# A nanobody against a LysR substrate-binding domain

The target was a LysR substrate-binding domain-containing protein from Bradymonadales, and the binder was a nanobody of 126 residues. Every structure and every effect on binding described here came from computation, not experiment.

Target sequence: MAAFNRGIENEILISNYARALHHREADIALRNFRPTDTKLVARKIRDERVHLYATPAYLECLGNPTTLGDLSRANYLGFNRAPDLREHLNSLGLTLTPLNFPVLTENHLMLWELVKQGAGNGLMMESVGDAEPGVQRVLSEIEPFLMPKWFVSRREVQTSRRVRVVFDMVWEGLGGGRG

Starting nanobody: QVQLQESGGGLVMTGGSLRLSCAVSGRTVSRYSMAWFRQAPGKEREFVSGMKGNSGSTYSADSVKDRFTISRDKTKNTVYLQMNSLKPEDTAVYYCAAVDKRYLGDYTDPENYDYWGQGTQVTVSS

The two are predicted to dock like this:
Amino acid sequence: MAAFNRGIENEILISNYARALHHREADIALRNFRPTDTKLVARKIRDERVHLYATPAYLECLGNPTTLGDLSRANYLGFNRAPDLREHLNSLGLTLTPLNFPVLTENHLMLWELVKQGAGNGLMMESVGDAEPGVQRVLSEIEPFLMPKWFVSRREVQTSRRVRVVFDMVWEGLGGGRG
Amino acid sequence: QVQLQESGGGLVMTGGSLRLSCAVSGRTVSRYSMAWFRQAPGKEREFVSGMKGNSGSTYSADSVKDRFTISRDKTKNTVYLQMNSLKPEDTAVYYCAAVDKRYLGDYTDPENYDYWGQGTQVTVSS
């Protein structure tokens, strides 16, 4: 329980730092893609198991979909910058277009709150999504998706003690082996 | 478990063609998204062309888009790179790479691939 809660707190804190990294307000961030900004350095931690989740109320609003065709009418909340979720889902038989993706942001916490508020289907780590009582998996019969997790810091502070301490905490919390 | 072995490299004149092969063993090729990368002396490894495992959709770097074609033969468990209209700047070691088809990360980033071949040299002379 304590380790799970501490992991969630670190995710929230680090996500807020992602917005501030560009403006030198924070030293570190966790992201699902390697940054292109050469002032940033990144280290891949691991690949995460990820599922689509939605509220039962949202699914009821769609008519309690039972087919892939029914799920092609849904809103999908996710990153459209690095992963091509639409193409992947369409390879499974859906017919999604850009109109199915009304919100495009890299803010994982905002996306998750939108999912929990019933705004659509969204991606979340298995450990977080399965533990959330207000949501359920969508397309649970398929294998989970895999997404990378990157530890990102500013180049000028990458060797600082503070950054190393946070890296070690994140690495241990995600089951990594070395920092 | 899965192993990748490139072949088909060699010396070719400017304007010529080569076909690289990547034999996949240990697992079926259809479980993976596959890509070709290349590395010229003194340069970083760069994305050339790839194929997503679920959809079969192909993607190529702009510098090779009209000249190189990736393809897959499931019965031979092999991926190919057809390289046409070759130029001296295409000279490099070419690597085959694979990652689980469920992967949603950036397919052009070599750090996102778990399995790599040993590479095959392509040299394009003037």

Residues are numbered sequentially along each chain, not by an antibody scheme.

The starting design engaged the target through two loops. CDR2 faced a helix and its adjoining loop: K52 formed salt bridges with target D84 and E87, while S55, S57 and Y59 hydrogen-bonded to target E87, and N54 to target H88. CDR3 lay along a strand, with R102 and L104 making backbone hydrogen bonds to target L146. Nearby, binder Y103 rested against target D47, L146 and P148, and binder D109 paired with target R34.

Each variant was built on, and compared with, the best design so far, called the template. All replacements were in the nanobody.

## K52→R and L104→V

K52→R with L104→V was classified as strongly affinity-reducing in the prediction. Arginine preserved the salt bridges to target D84 and E87. Valine kept the backbone bonding but no longer reached target M147. Lost nonpolar contact was a plausible cause, although the two replacements were not separated.

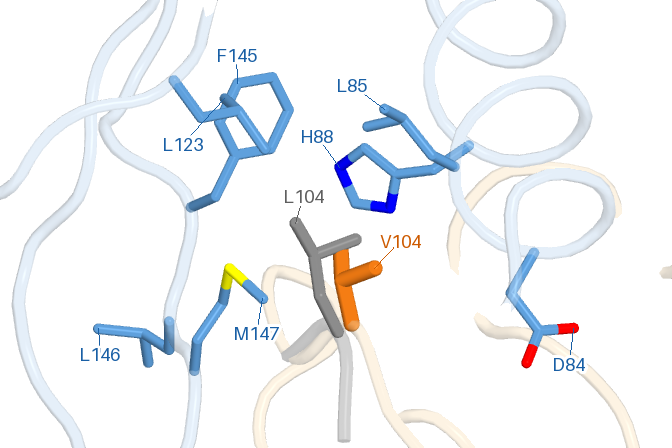
L104→V near target H88, F145, L146 and M147, with the old side chain in gray, the new one in orange and target residues in blue. Only one of the repeated predictions is pictured each time, with dashes for its possible hydrogen bonds; a bond that most other predictions lack is treated as absent in the text.

## D100→F

With D100→F, binding would probably be severely compromised. The aspartate in CDR3 had rested against target L146, but the phenylalanine variant could not be placed reliably. A neighboring leucine was evidently no guarantee that a large hydrophobic ring would fit.

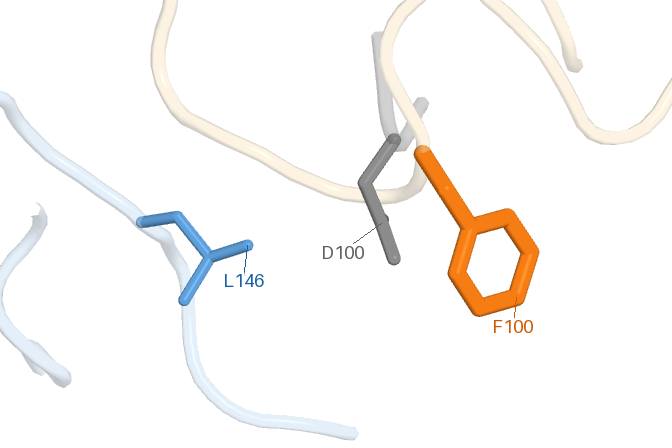
D100→F beside target L146, with the variant laid onto the template's pose.

## D109→E and N112→D

When D109→E and N112→D were modeled together, the complex was destabilized. The nanobody shifted, and position 109 lost its salt bridge to target R34. D112 paired with target R6 instead, which E109 only grazed. New hydrogen bonds from binder Y103 to target K44 and D47 apparently did not compensate.

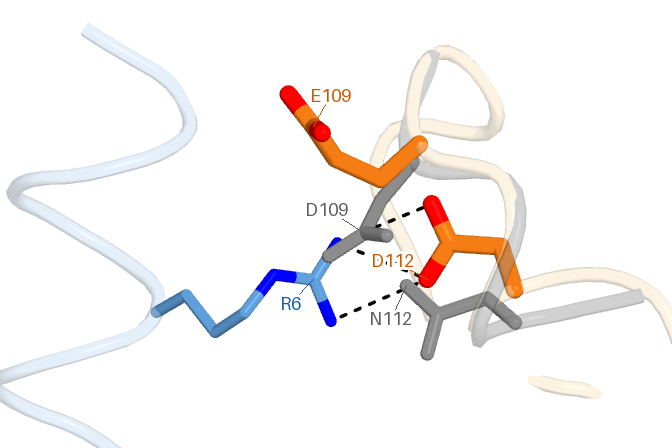
D109→E and N112→D near target R6, with the old binder laid onto the new pose.

## R102→N and E111→D

Predicted binding went up with R102→N and E111→D. Arginine had formed a salt bridge with target E143; the shorter asparagine hydrogen-bonded to both E143 and H88 of the target and kept the backbone bond to L146. D111 gave up contact with target W150 but gained a salt bridge to R34 and a backbone hydrogen bond to K44. Binder Y103 also bonded to target K44. Either replacement could have supplied the benefit, and both entered the template.

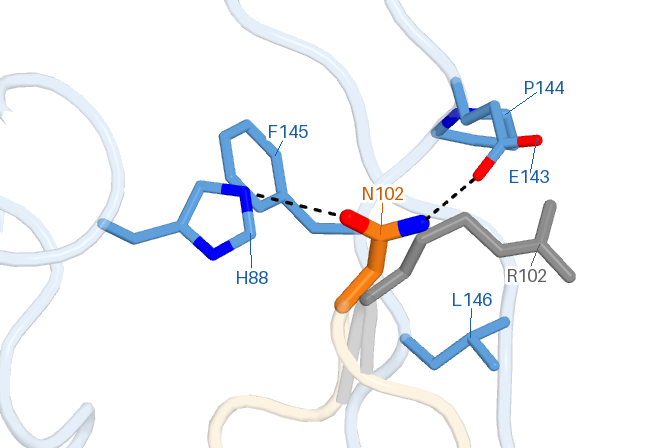
R102→N among target H88, E143, F145 and L146.

## N102→W and L104→F

The combination of N102→W and L104→F was a heavy loss for predicted binding. No dependable pose emerged. Both positions had bonded to the backbone of target L146, and larger rings may have crowded that close pairing.

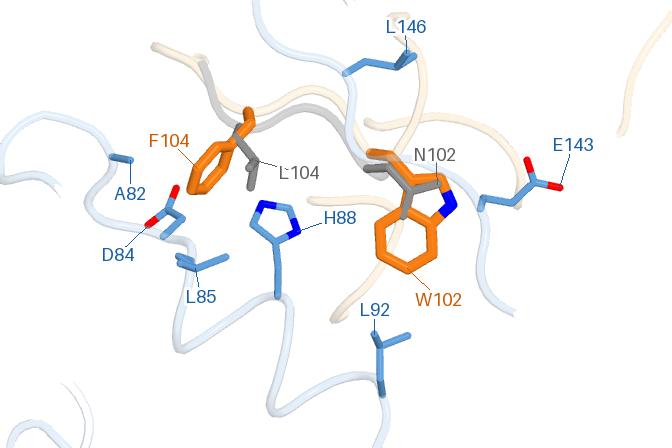
N102→W and L104→F near target L85, H88, E143 and L146.

## S57→G and G105→L

Following S57→G and G105→L, the modeled complex was far less stable, and its arrangement was uncertain. Glycine removed the hydroxyl that had bonded to target E87. Leucine added bulk where G105 had lightly brushed target L146 and P148. Either change could have been responsible.

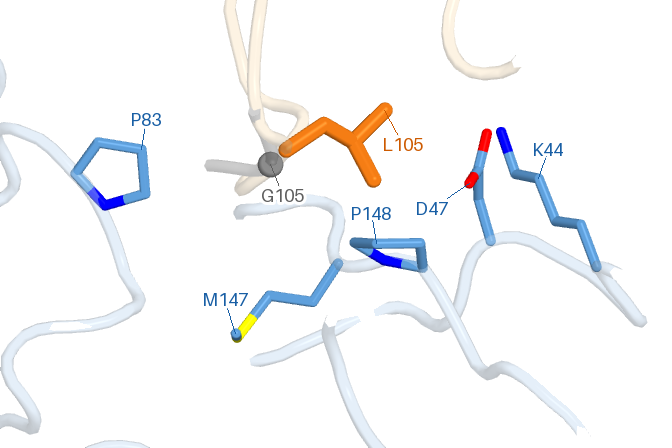
G105→L near target P83, M147 and P148, with the variant laid onto the template's pose.

## S57→Y and Y103→E

The variant carrying S57→Y and Y103→E fell into the strongly affinity-reducing class by computation. It had no reliable pose, so any explanation was tentative. Tyrosine was much larger than the serine beside target E87, while glutamate replaced the ring against target P148 with a negative charge near target D47.

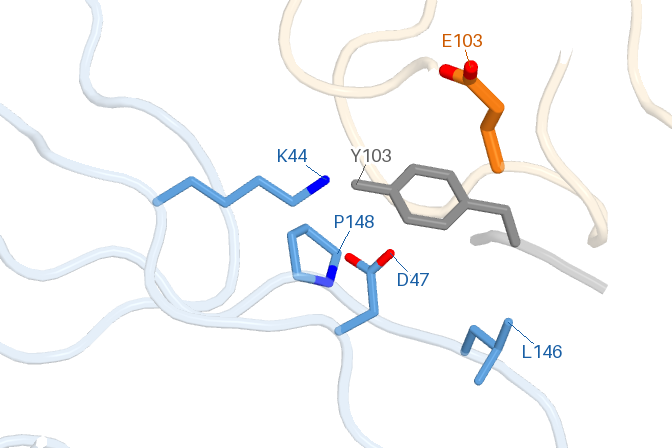
Y103→E near target K44, D47, L146 and P148, with the variant laid onto the template's pose.

## S57→A and G105→Y

S57→A with G105→Y would be expected to impair binding greatly. Alanine made no lasting contact, and tyrosine only skimmed target D84 and P148. Binder K52 and S55 also lost their polar bonds to target E87, suggesting a wider loosening of CDR2. Since S57 and G105 were never changed alone, their individual importance remained unresolved.

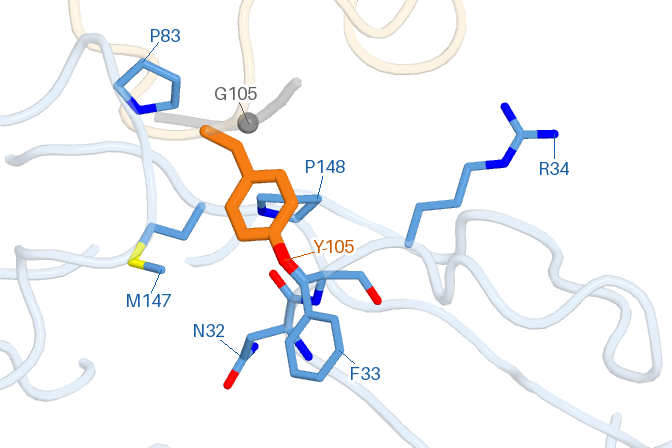
G105→Y near target R34, P83, M147 and P148.

## N102→Y

Modeling N102→Y destabilized the complex. Tyrosine kept the backbone bond to target L146 and lay against L92, E143 and F145, but the hydrogen bonds to target H88 and E143 disappeared. This single replacement suggested that a compact amide bridging those polar groups was worth more than the added surface of a ring.

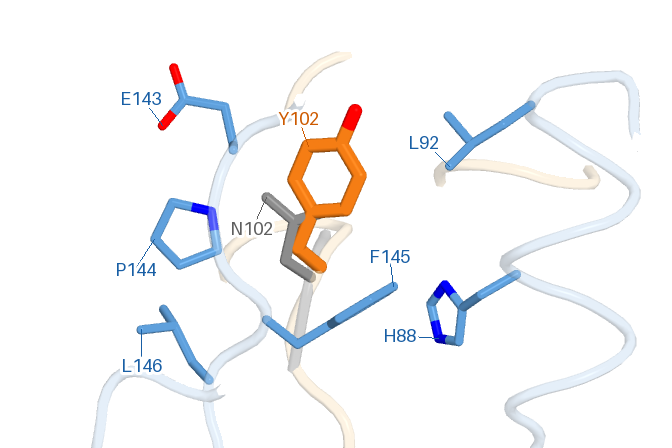
N102→Y among target H88, L92, E143 and F145.

## Y103→I and D106→R

Expected binding went down with Y103→I and D106→R. Isoleucine still touched target L146 and P148 but lost K44 and D47. Arginine gave the previously unengaged position 106 a salt bridge to target D84. However, the pose shifted, binder K52 lost its own bridge to that aspartate, and binder N54 left target H88. The new ion pair thus appeared to be an exchange rather than an addition.

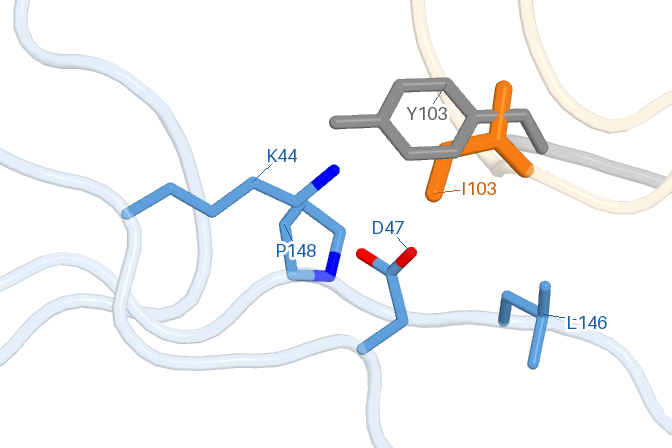
Y103→I near target K44, D47, L146 and P148.

## L104→T

L104→T alone was a major predicted loss for binding. Threonine maintained the backbone pairing and even added a hydrogen bond to the backbone of target L146. It still touched target F145 but, like valine earlier, missed M147. The shared deficit suggested that leucine's longer nonpolar reach mattered.

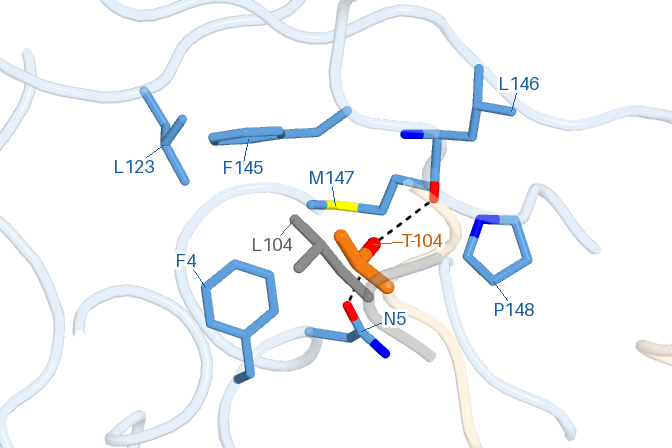
L104→T near target L123, F145, L146 and M147.

## L104→R

After L104→R, the computed complex was much less stable. No trustworthy pose was found. Arginine had ample length, but its charge was presumably unwelcome against target F145 and M147. Taken together, the variants at this position pointed to a need for both the shape and the hydrophobicity of leucine.

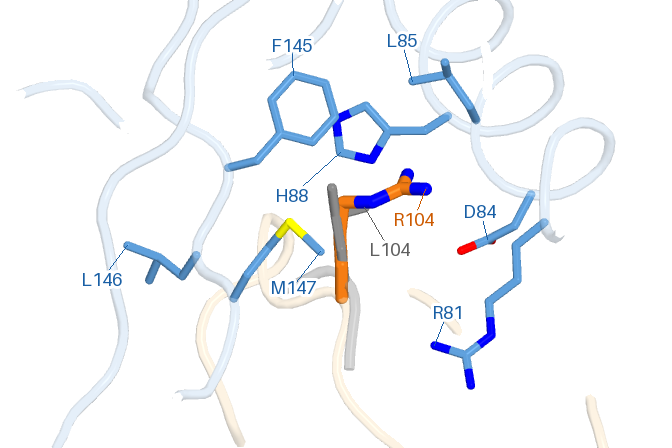
L104→R near target L85, H88, F145 and M147.

## N54→F and Y107→R

N54→F with Y107→R was predicted to be affinity-enhancing. Phenylalanine gave up the hydrogen bond to target H88 but spread across D84, E87 and H88, while its backbone bonded to target S91. Y107 had made no steady contact, whereas arginine formed a salt bridge with target D84, this time without displacing binder K52.

Binder Y103 lost its hydrogen bond to target K44, and binder N102 fitted less closely against target H88. Broader coverage of the helix and the added ion pair may have outweighed these losses, though their shares were unknown. Both replacements joined the template.

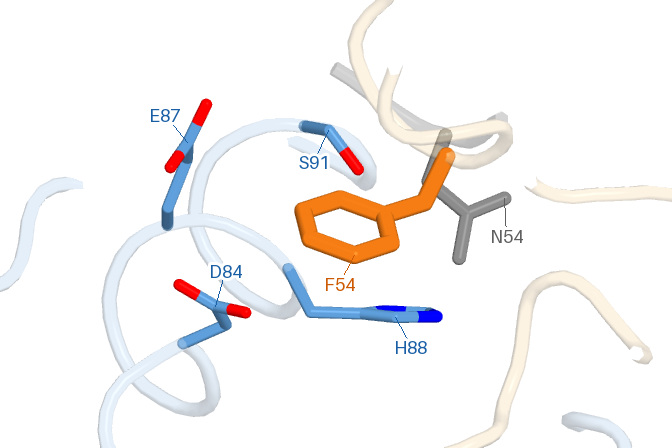
N54→F against target D84, E87, H88 and S91.

## Y103→F

With Y103→F, binding would probably be improved. The ring stayed against target D47 and P148, although contact with L146 lapsed. The tyrosine in this template no longer bonded to target K44, so removing its hydroxyl may have spared the cost of desolvating an unpaired polar group. The contacts alone did not establish the reason. F103 was carried forward.

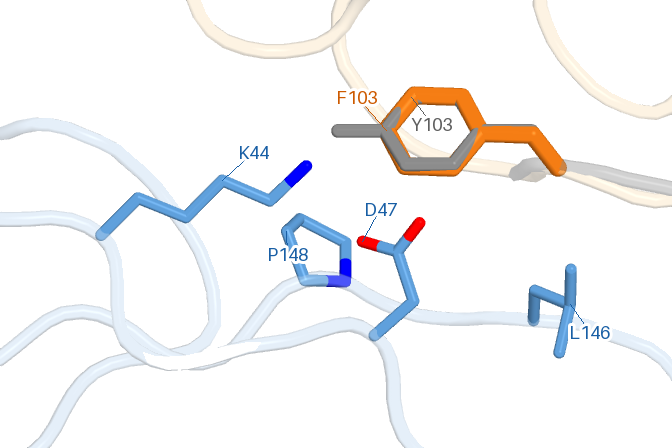
Y103→F near target K44, D47, L146 and P148.

## R31→H

When R31→H was modeled, the stability of the complex was essentially unaffected. The CDR1 arginine had formed a salt bridge with target E143, whereas histidine made no persistent contact. That bridge apparently contributed little, perhaps because water competed for both charges. The template kept R31.

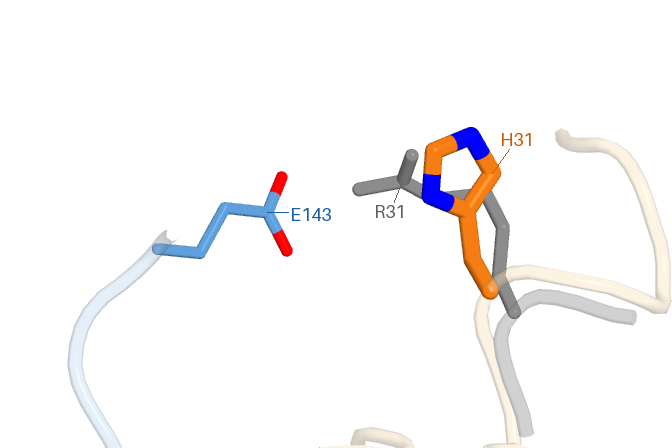
R31→H near target E143.

## The resulting design

The best design carried N54→F, R102→N, Y103→F, Y107→R and E111→D. It was predicted to bind far better than the starting nanobody, and its interface was modeled with confidence.

Final nanobody: QVQLQESGGGLVMTGGSLRLSCAVSGRTVSRYSMAWFRQAPGKEREFVSGMKGFSGSTYSADSVKDRFTISRDKTKNTVYLQMNSLKPEDTAVYYCAAVDKNFLGDRTDPDNYDYWGQGTQVTVSS

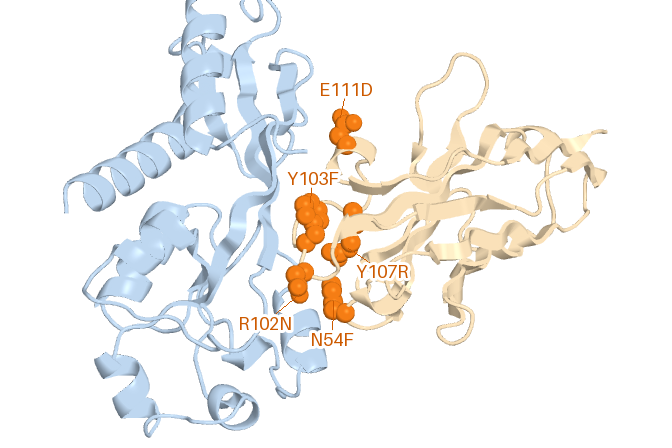
The whole final complex, with the target in pale blue, the binder in pale orange and the side chains that differ from the start as orange spheres.

## What the target favored

The predictions favored a CDR3 paired with the backbone of target L146 through positions 102 and 104. Position 102 was best served by asparagine, bonding to target H88 and E143. Position 103 suited phenylalanine against target D47 and P148, and position 104 called for leucine, reaching target A82, F145 and M147.

Around the helix, the favored design placed F54 over the surface, the hydroxyls of S55 and S57 at target E87, and the positive charges of K52 and R107 at target D84. Binder D109 and D111 answered target R34. Support for these choices came from modeled contacts and paired replacements, so it was less direct.

The predictions argued against aromatic bulk at positions 100 and 102 and against short, polar or charged side chains at 104. With less certainty, they also discouraged enlarging G105, replacing S57 or removing the ring at 103. An added hydrogen bond or salt bridge was no assurance of better predicted binding when existing contacts were lost in the bargain.